The target is SdhE, an FAD assembly factor from Pseudomonadota that helps attach the flavin cofactor to succinate dehydrogenase.

Target sequence: MTALIAEEDISRIRWHCRRGMLELDMVLARFLEEHIDRLATPQWQEFERLVALEDQVLWQRITATAVTDSTVERLLRGCIVS

The binder is an antibody Fv with the starting sequence: VH: QVQLQESGPGLVKPSETLSLTCTVSGFSVSNYLAHWVRQAPGKGLEWLGVIFIDGETDYNTPFTSRLTISVDTSKNQFSLKLSSVTAADTAVYYCARDEGQIPAHWGQGTLVTVSS VL: EIVLTQSPDFQSVTPKEKVTITCRASQSVDDYLHWYQQKPDQSPKLLIKHASTLLSGIPSRFSGSGSGTDFTLTINSLEAEDAATYYCQQNYSPPITFGQGTKLEIK

The site spans helical target residues, including R12, W15 and H16, and the adjoining loop containing R18, R19 and G20. Initially, the heavy chain covers the loop, the light chain meets R12 and H16, and both surround W15. Numbering is sequential along each chain, and residues without a heavy-chain or light-chain label belong to the target. All structures and binding changes are computed predictions, unconfirmed by measurement.

## Step 1

Heavy-chain Q101R is combined with light-chain Y32D and N91D. In the starting design, the CDR-H3 glutamine hydrogen-bonds to W15 and the R18 backbone, the tyrosine rests against H16, and the asparagine's backbone bonds to H16. When introduced into this binder, the mutations have no appreciable effect on predicted binding, so the starting design remains the current lead.

The arginine contacts W15 and bonds to H16, but approaches the positive R19. Light-chain D32 only grazes H16, while the light-chain D91 backbone bonds to W15. Gains and losses may cancel.

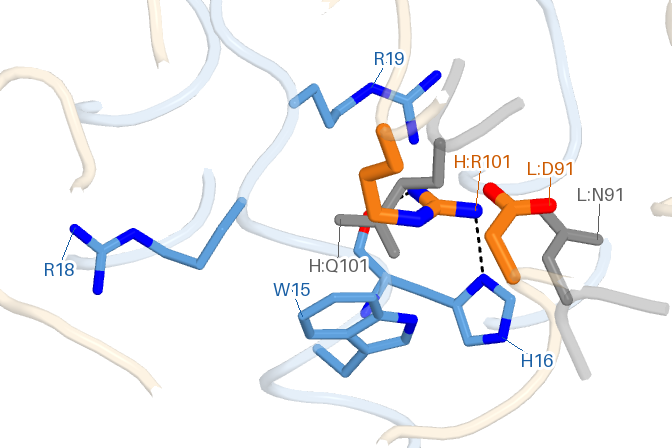
Heavy-chain Q101R and light-chain N91D beside W15, H16, R18 and R19, with old side chains gray, new ones orange and target residues blue. Each close-up shows one of several predicted models, with close polar atoms joined by dashes; only those that persist from model to model count as bonds in the text.

## Step 2

Heavy-chain Y32W and L33K, in CDR-H1, accompany light-chain N91Q. The tyrosine skims G20, the leucine lies against R19 and G20, and the asparagine's backbone bonds to H16. The variant is expected to bind on par with the current lead and is not retained.

The lysine contacts R18 and R19 and bonds to the R18 backbone, perhaps offsetting the H16 bond lost with the glutamine. The larger tryptophan still only skims G20.

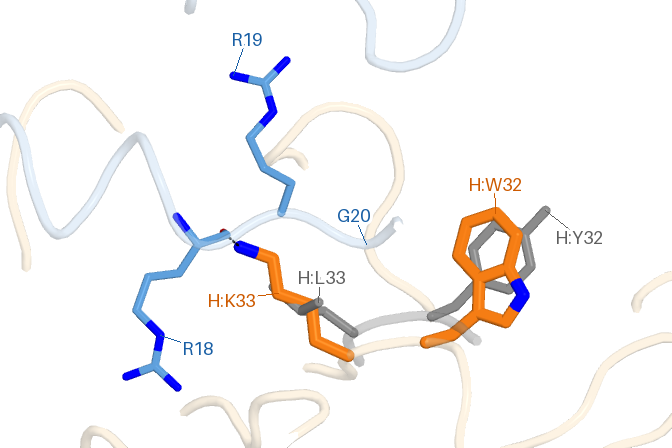
Heavy-chain L33K and Y32W beside R18, R19 and G20.

## Step 3

Heavy-chain I53N and D58S, in CDR-H2, join light-chain P94Q in CDR-L3. The isoleucine contacts G20, while the aspartate and proline lie against W15. Taken together, these mutations are predicted to make binding less tight than in the current lead, and they are dropped.

The variant cannot be placed reliably on the target, so contacts cannot explain the result. Replacing two nonpolar side chains with amides may weaken packing.

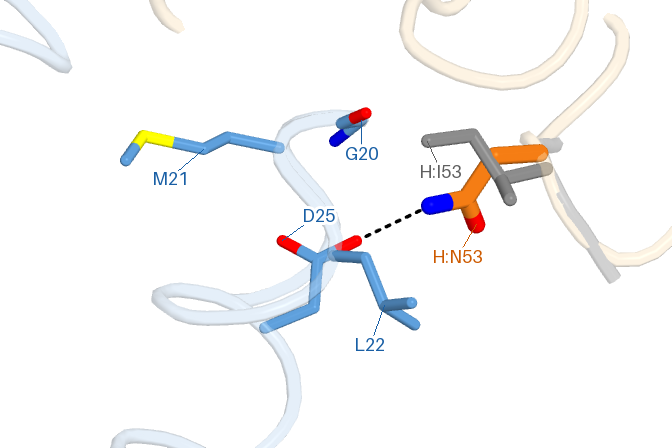
Heavy-chain I53N beside G20, M21, L22 and D25.

## Step 4

Heavy-chain L33Y replaces the leucine lying against R19 and G20. When introduced into this binder, it leaves predicted binding about the same, and the current lead stands.

The tyrosine extends along R18 to G20 and hydrogen-bonds to D25 and the R19 and G20 backbones. The light-chain N91 backbone also gains a bond to W15. These bonds may only repay the cost of stripping water from the polar groups involved.

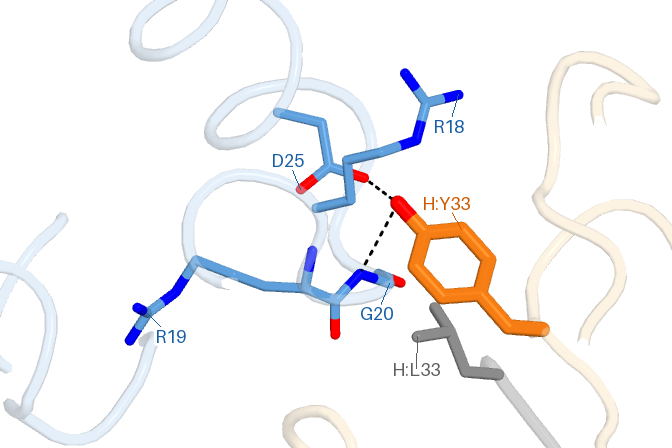
Heavy-chain L33Y beside R18, R19, G20 and D25.

## Step 5

Heavy-chain L33N is paired with light-chain I96L in CDR-L3. The outgoing leucine contacts R19 and G20, and the isoleucine contacts W15. The variant is expected to show stronger binding than the current lead and takes its place.

The asparagine trades packing for a hydrogen bond to the R18 backbone. Light-chain L96 still meets W15, where its different branching may fit the indole ring better. Neither contribution is isolated.

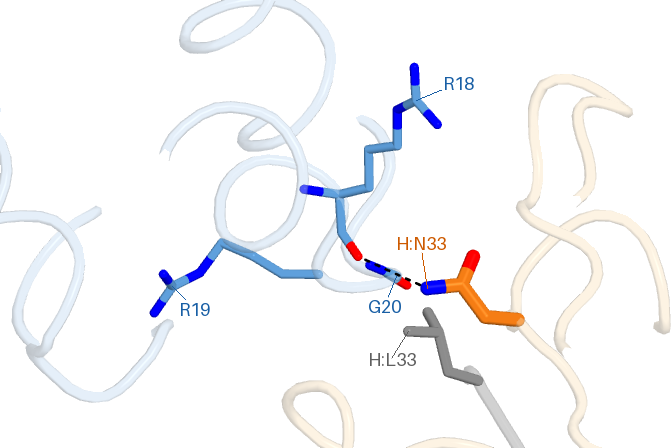
Heavy-chain L33N beside R18, R19 and G20.

## Step 6

Light-chain Y92E replaces a CDR-L3 tyrosine that lies against R12 and bonds through its backbone to H16. Taken alone, this mutation is predicted to make the binder hold the target less tightly, and it is not kept.

No reliable bound structure emerges. Although glutamate complements arginine in charge, the result suggests that the broad aromatic surface matters more here.

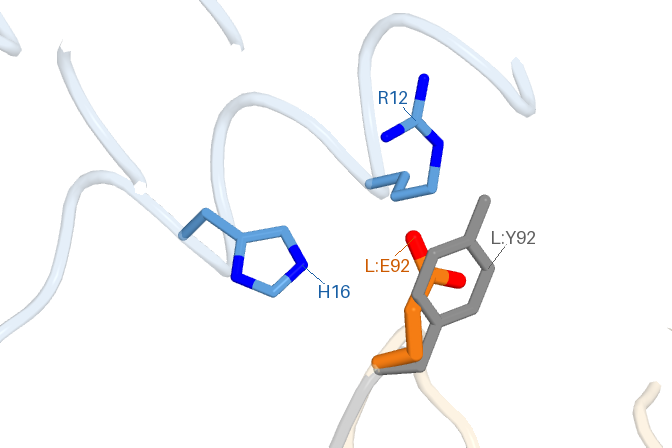
Light-chain Y92E beside R12 and H16.

## Step 7

Heavy-chain N33H, F52Y and Q101R are made together. The asparagine bonds to the R18 backbone, the phenylalanine contacts W15 and R18, and the glutamine touches W15 and bonds to both residues' backbones. When introduced into this binder, the mutations improve predicted binding, and the variant becomes the current lead.

The histidine contacts R18 and G20 and bonds to their backbones, while the tyrosine preserves the aromatic contacts. The arginine spans W15, H16 and R18, bonding to the H16 and R18 backbones despite nearby R19. The light-chain N91 backbone bond shifts from H16 to W15. Broader coverage may help, but the arginine cannot take sole credit, and it accompanies no net gain in step 1.

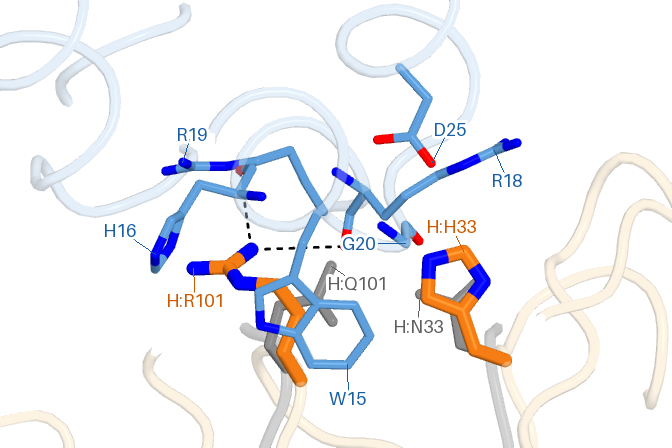
Heavy-chain Q101R and N33H beside W15, H16, R18, R19, G20 and D25.

## Step 8

Heavy-chain V50N and R101P are combined with light-chain S93I. The valine grazes W15, the arginine spans W15, H16 and R18, and the serine contacts R12. The variant is expected to show far weaker binding than the current lead and is discarded.

Its bound arrangement is uncertain. Proline lacks arginine's reach and hydrogen-bond donors and could distort CDR-H3, although the other mutations may contribute.

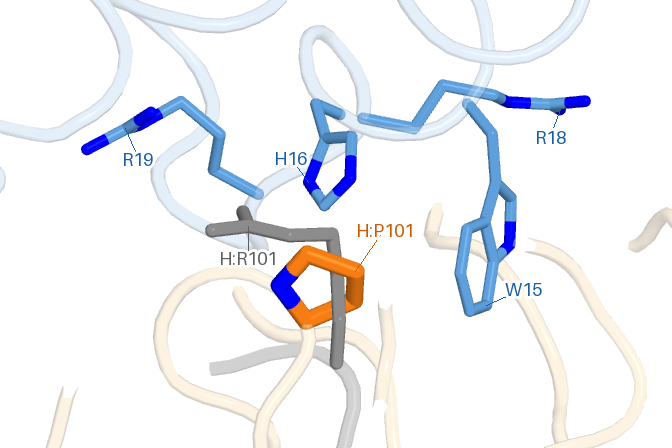
Heavy-chain R101P beside W15, H16, R18 and R19.

## Step 9

Heavy-chain D54Y and E56D accompany the light-chain reversion L96I. The outgoing aspartate forms a salt bridge with R18, the glutamate hardly reaches R18, and the leucine contacts W15. Taken as a whole, the variant is predicted to bind less tightly than the current lead, which stays.

The tyrosine hydrogen-bonds to D25, heavy-chain D56 takes over the salt bridge, and the isoleucine still meets W15. Elsewhere, heavy-chain H33 engages R19, light-chain K49 pairs with E54, and heavy-chain R101 no longer crowds the charge of R19. These apparently favorable contacts do not explain the loss.

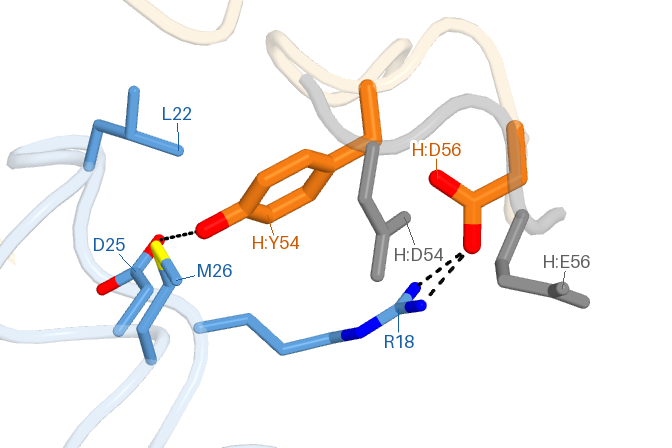
Heavy-chain D54Y and E56D beside R18, L22, D25 and M26.

## Step 10

Light-chain P94L replaces the proline resting against W15. When introduced into this binder, it improves predicted binding and is carried into the current lead.

The leucine maintains the W15 contact, and light-chain Y92 now also lies against H16. A larger, more flexible hydrophobic residue probably fits the indole better or lets CDR-L3 settle closer to the helix.

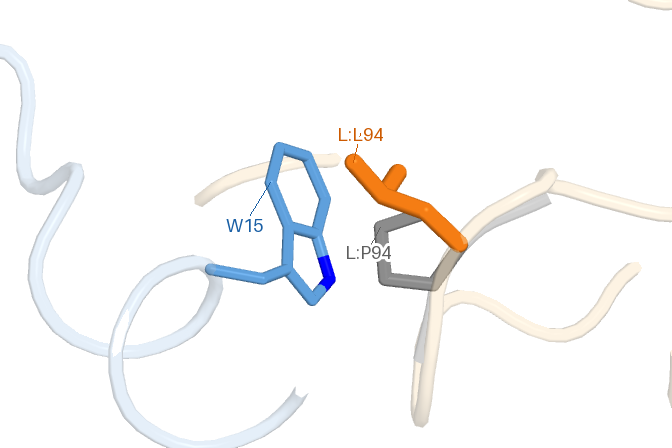
Light-chain P94L beside W15.

## Step 11

Light-chain Y92I and L96F alter CDR-L3 together. The tyrosine contacts R12 and H16, hydrogen-bonding to R12 and, through its backbone, to H16, while the leucine contacts W15. The variant is expected to show much weaker binding than the current lead and is set aside.

The isoleucine keeps only the backbone bond, and the phenylalanine still meets W15. Loss of the tyrosine is a plausible cause, consistent with step 6, but the bulkier phenylalanine may also fit poorly.

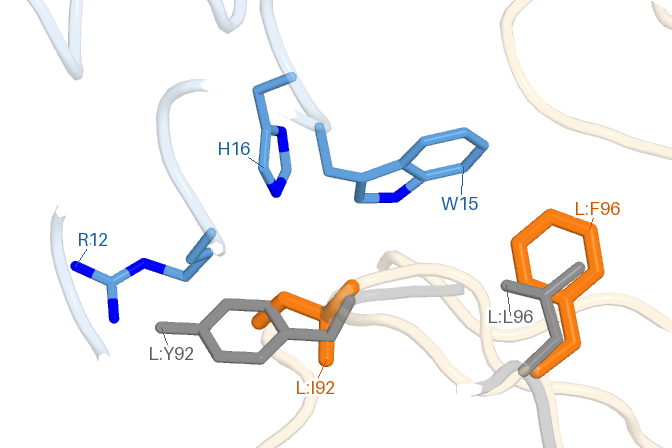
Light-chain Y92I and L96F beside R12, W15 and H16.

## Step 12

Light-chain Y32D replaces the CDR-L1 tyrosine resting against H16. With this mutation alone, the variant is predicted to bind about as tightly as the current lead and is not adopted.

The aspartate makes only marginal contact with H16, and heavy-chain H33 loses its bond to the R18 backbone. As in step 1, this tyrosine appears dispensable.

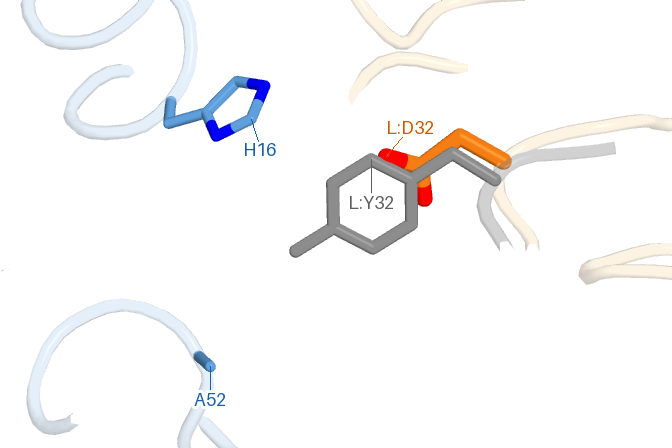
Light-chain Y32D beside H16 and A52.

## Step 13

Light-chain N91L replaces a CDR-L3 asparagine whose backbone bonds to W15. When introduced into this binder, it impairs predicted binding and is not retained.

The backbone bond survives, leaving the loss unexplained by contacts. Aspartate and glutamine appear here in neutral combinations, so the position may prefer a polar side chain.

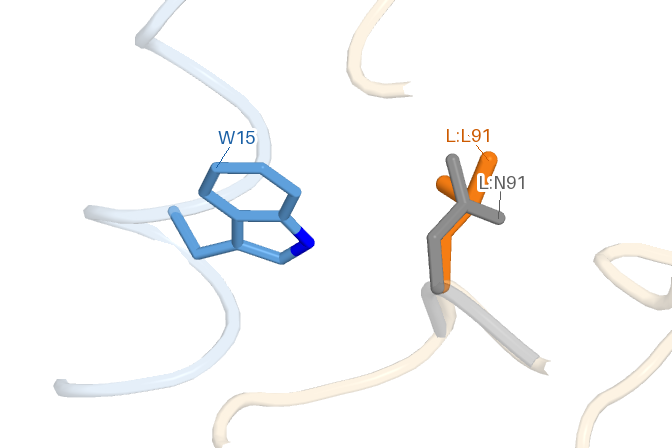
Light-chain N91L beside W15.

## Step 14

Heavy-chain N31E and H33R join light-chain S93A. The asparagine skims G20, the histidine contacts R18 and G20 and bonds to their backbones, and the serine meets R12. The variant is expected to show far weaker binding than the current lead and is dropped.

The glutamate finds no lasting contact, while the alanine still meets R12. The arginine bonds to the R18 and R19 backbones but leaves G20, and heavy-chain I53 loses contact with L22. A long cation may sit poorly against this arginine-rich loop, though the tolerated lysine in step 2 argues against charge alone.

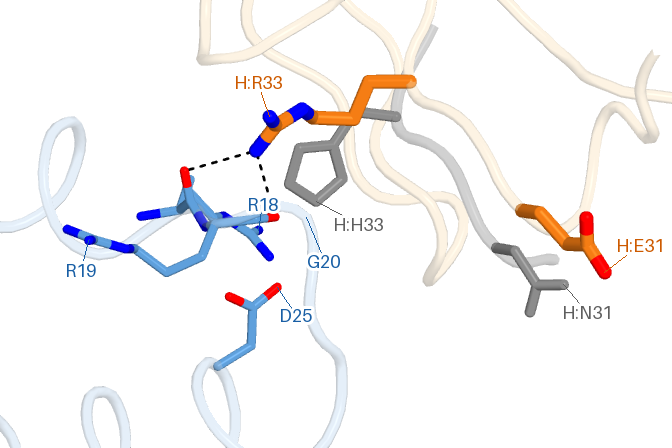
Heavy-chain H33R and N31E beside R18, R19, G20 and D25.

## Step 15

Heavy-chain R101D is combined with light-chain Y32K and Y92N. The arginine spans W15, H16 and R18, both tyrosines contact H16, and light-chain Y92 also engages R12. Taken together, the mutations are predicted to make binding much less tight, and the current lead stands.

The aspartate touches only W15, the lysine has no stable partner, and the asparagine keeps only the backbone bond to H16. Heavy-chain I53 also leaves G20. Lost packing probably outweighs any benefit of bringing negative charge toward the positive loop.

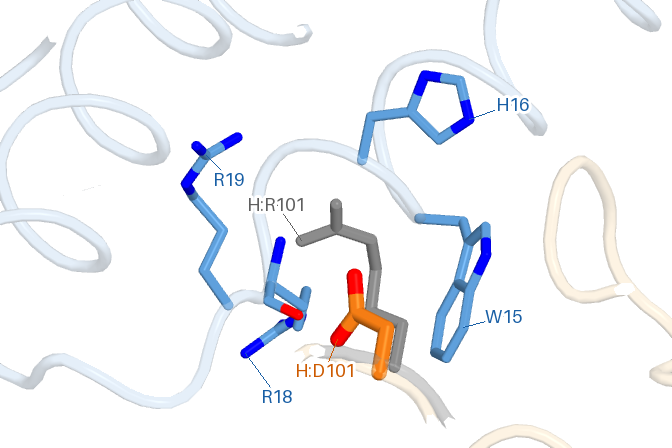
Heavy-chain R101D beside W15, H16, R18 and R19.

## Step 16

Heavy-chain H33L and Y52F restore starting residues, alongside heavy-chain D58E. The histidine bonds to the R18 and G20 backbones, the tyrosine contacts W15 and R18, and the aspartate now has no persistent target contact. When introduced into this binder, the mutations improve predicted binding, and the variant becomes the current lead.

The leucine only brushes W15, R19 and G20, the phenylalanine keeps the aromatic contacts, and the glutamate finds no regular partner. Heavy-chain R101 gains contact with R19 but loses its H16 backbone bond, and heavy-chain D54 approaches the similarly charged D25. These contacts offer no clear reason for the gain.

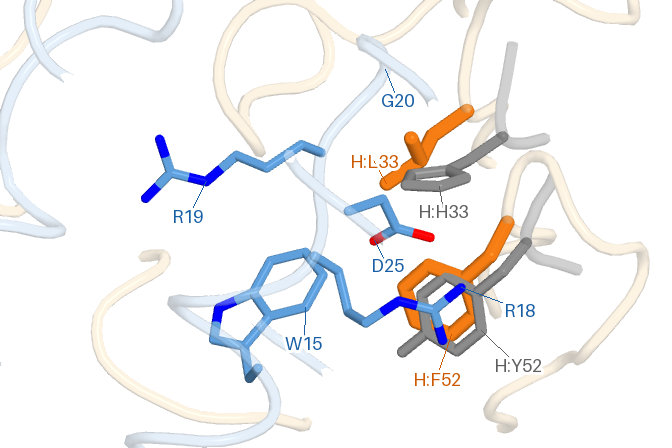
Heavy-chain H33L and Y52F beside W15, R18, R19, G20 and D25.

## Final design and target preferences

The best design overall comes from step 16: VH: QVQLQESGPGLVKPSETLSLTCTVSGFSVSNYLAHWVRQAPGKGLEWLGVIFIDGETEYNTPFTSRLTISVDTSKNQFSLKLSSVTAADTAVYYCARDEGRIPAHWGQGTLVTVSS VL: EIVLTQSPDFQSVTPKEKVTITCRASQSVDDYLHWYQQKPDQSPKLLIKHASTLLSGIPSRFSGSGSGTDFTLTINSLEAEDAATYYCQQNYSLPLTFGQGTKLEIK

It is predicted to bind far more strongly than the starting design, from which it differs by heavy-chain D58E and Q101R and light-chain P94L and I96L.

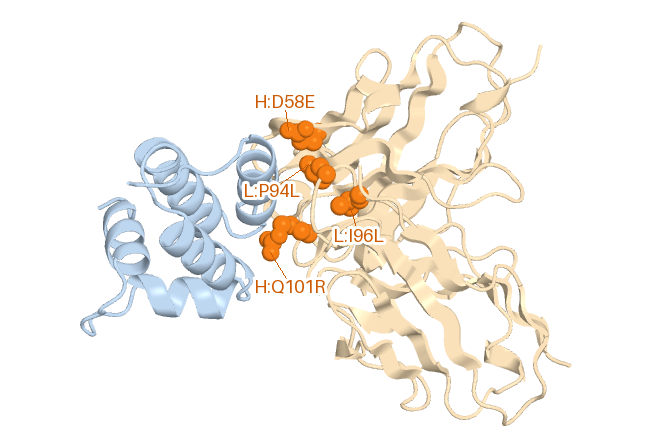
The final complex, with the target pale blue, the binder pale orange and side chains that differ from the start as orange spheres.

The predictions favor a hydrophobic enclosure for W15, built from heavy-chain F52 and light-chain L94 and L96, with light-chain L94 supported by an isolated mutation. They also favor tyrosine at light-chain 92 against R12 and H16, and a polar residue at light-chain 91.

Along the target loop, the favored arrangement has a long arginine at heavy-chain 101 reaching the target backbone, nonpolar heavy-chain I53 against G20 and L22, and acidic heavy-chain D54 and E56 paired with R18. These preferences rest on combined mutations. Heavy-chain 33 and light-chain 32 are more permissive, and extra hydrogen bonds at the former do not reliably help.

The predictions argue against glutamate at light-chain 92 and leucine at light-chain 91. On the weaker evidence of combinations, they also discourage other nonaromatic residues at light-chain 92, phenylalanine at light-chain 96, proline or aspartate at heavy-chain 101, arginine at heavy-chain 33, and polar amides at heavy-chain 53 or light-chain 94.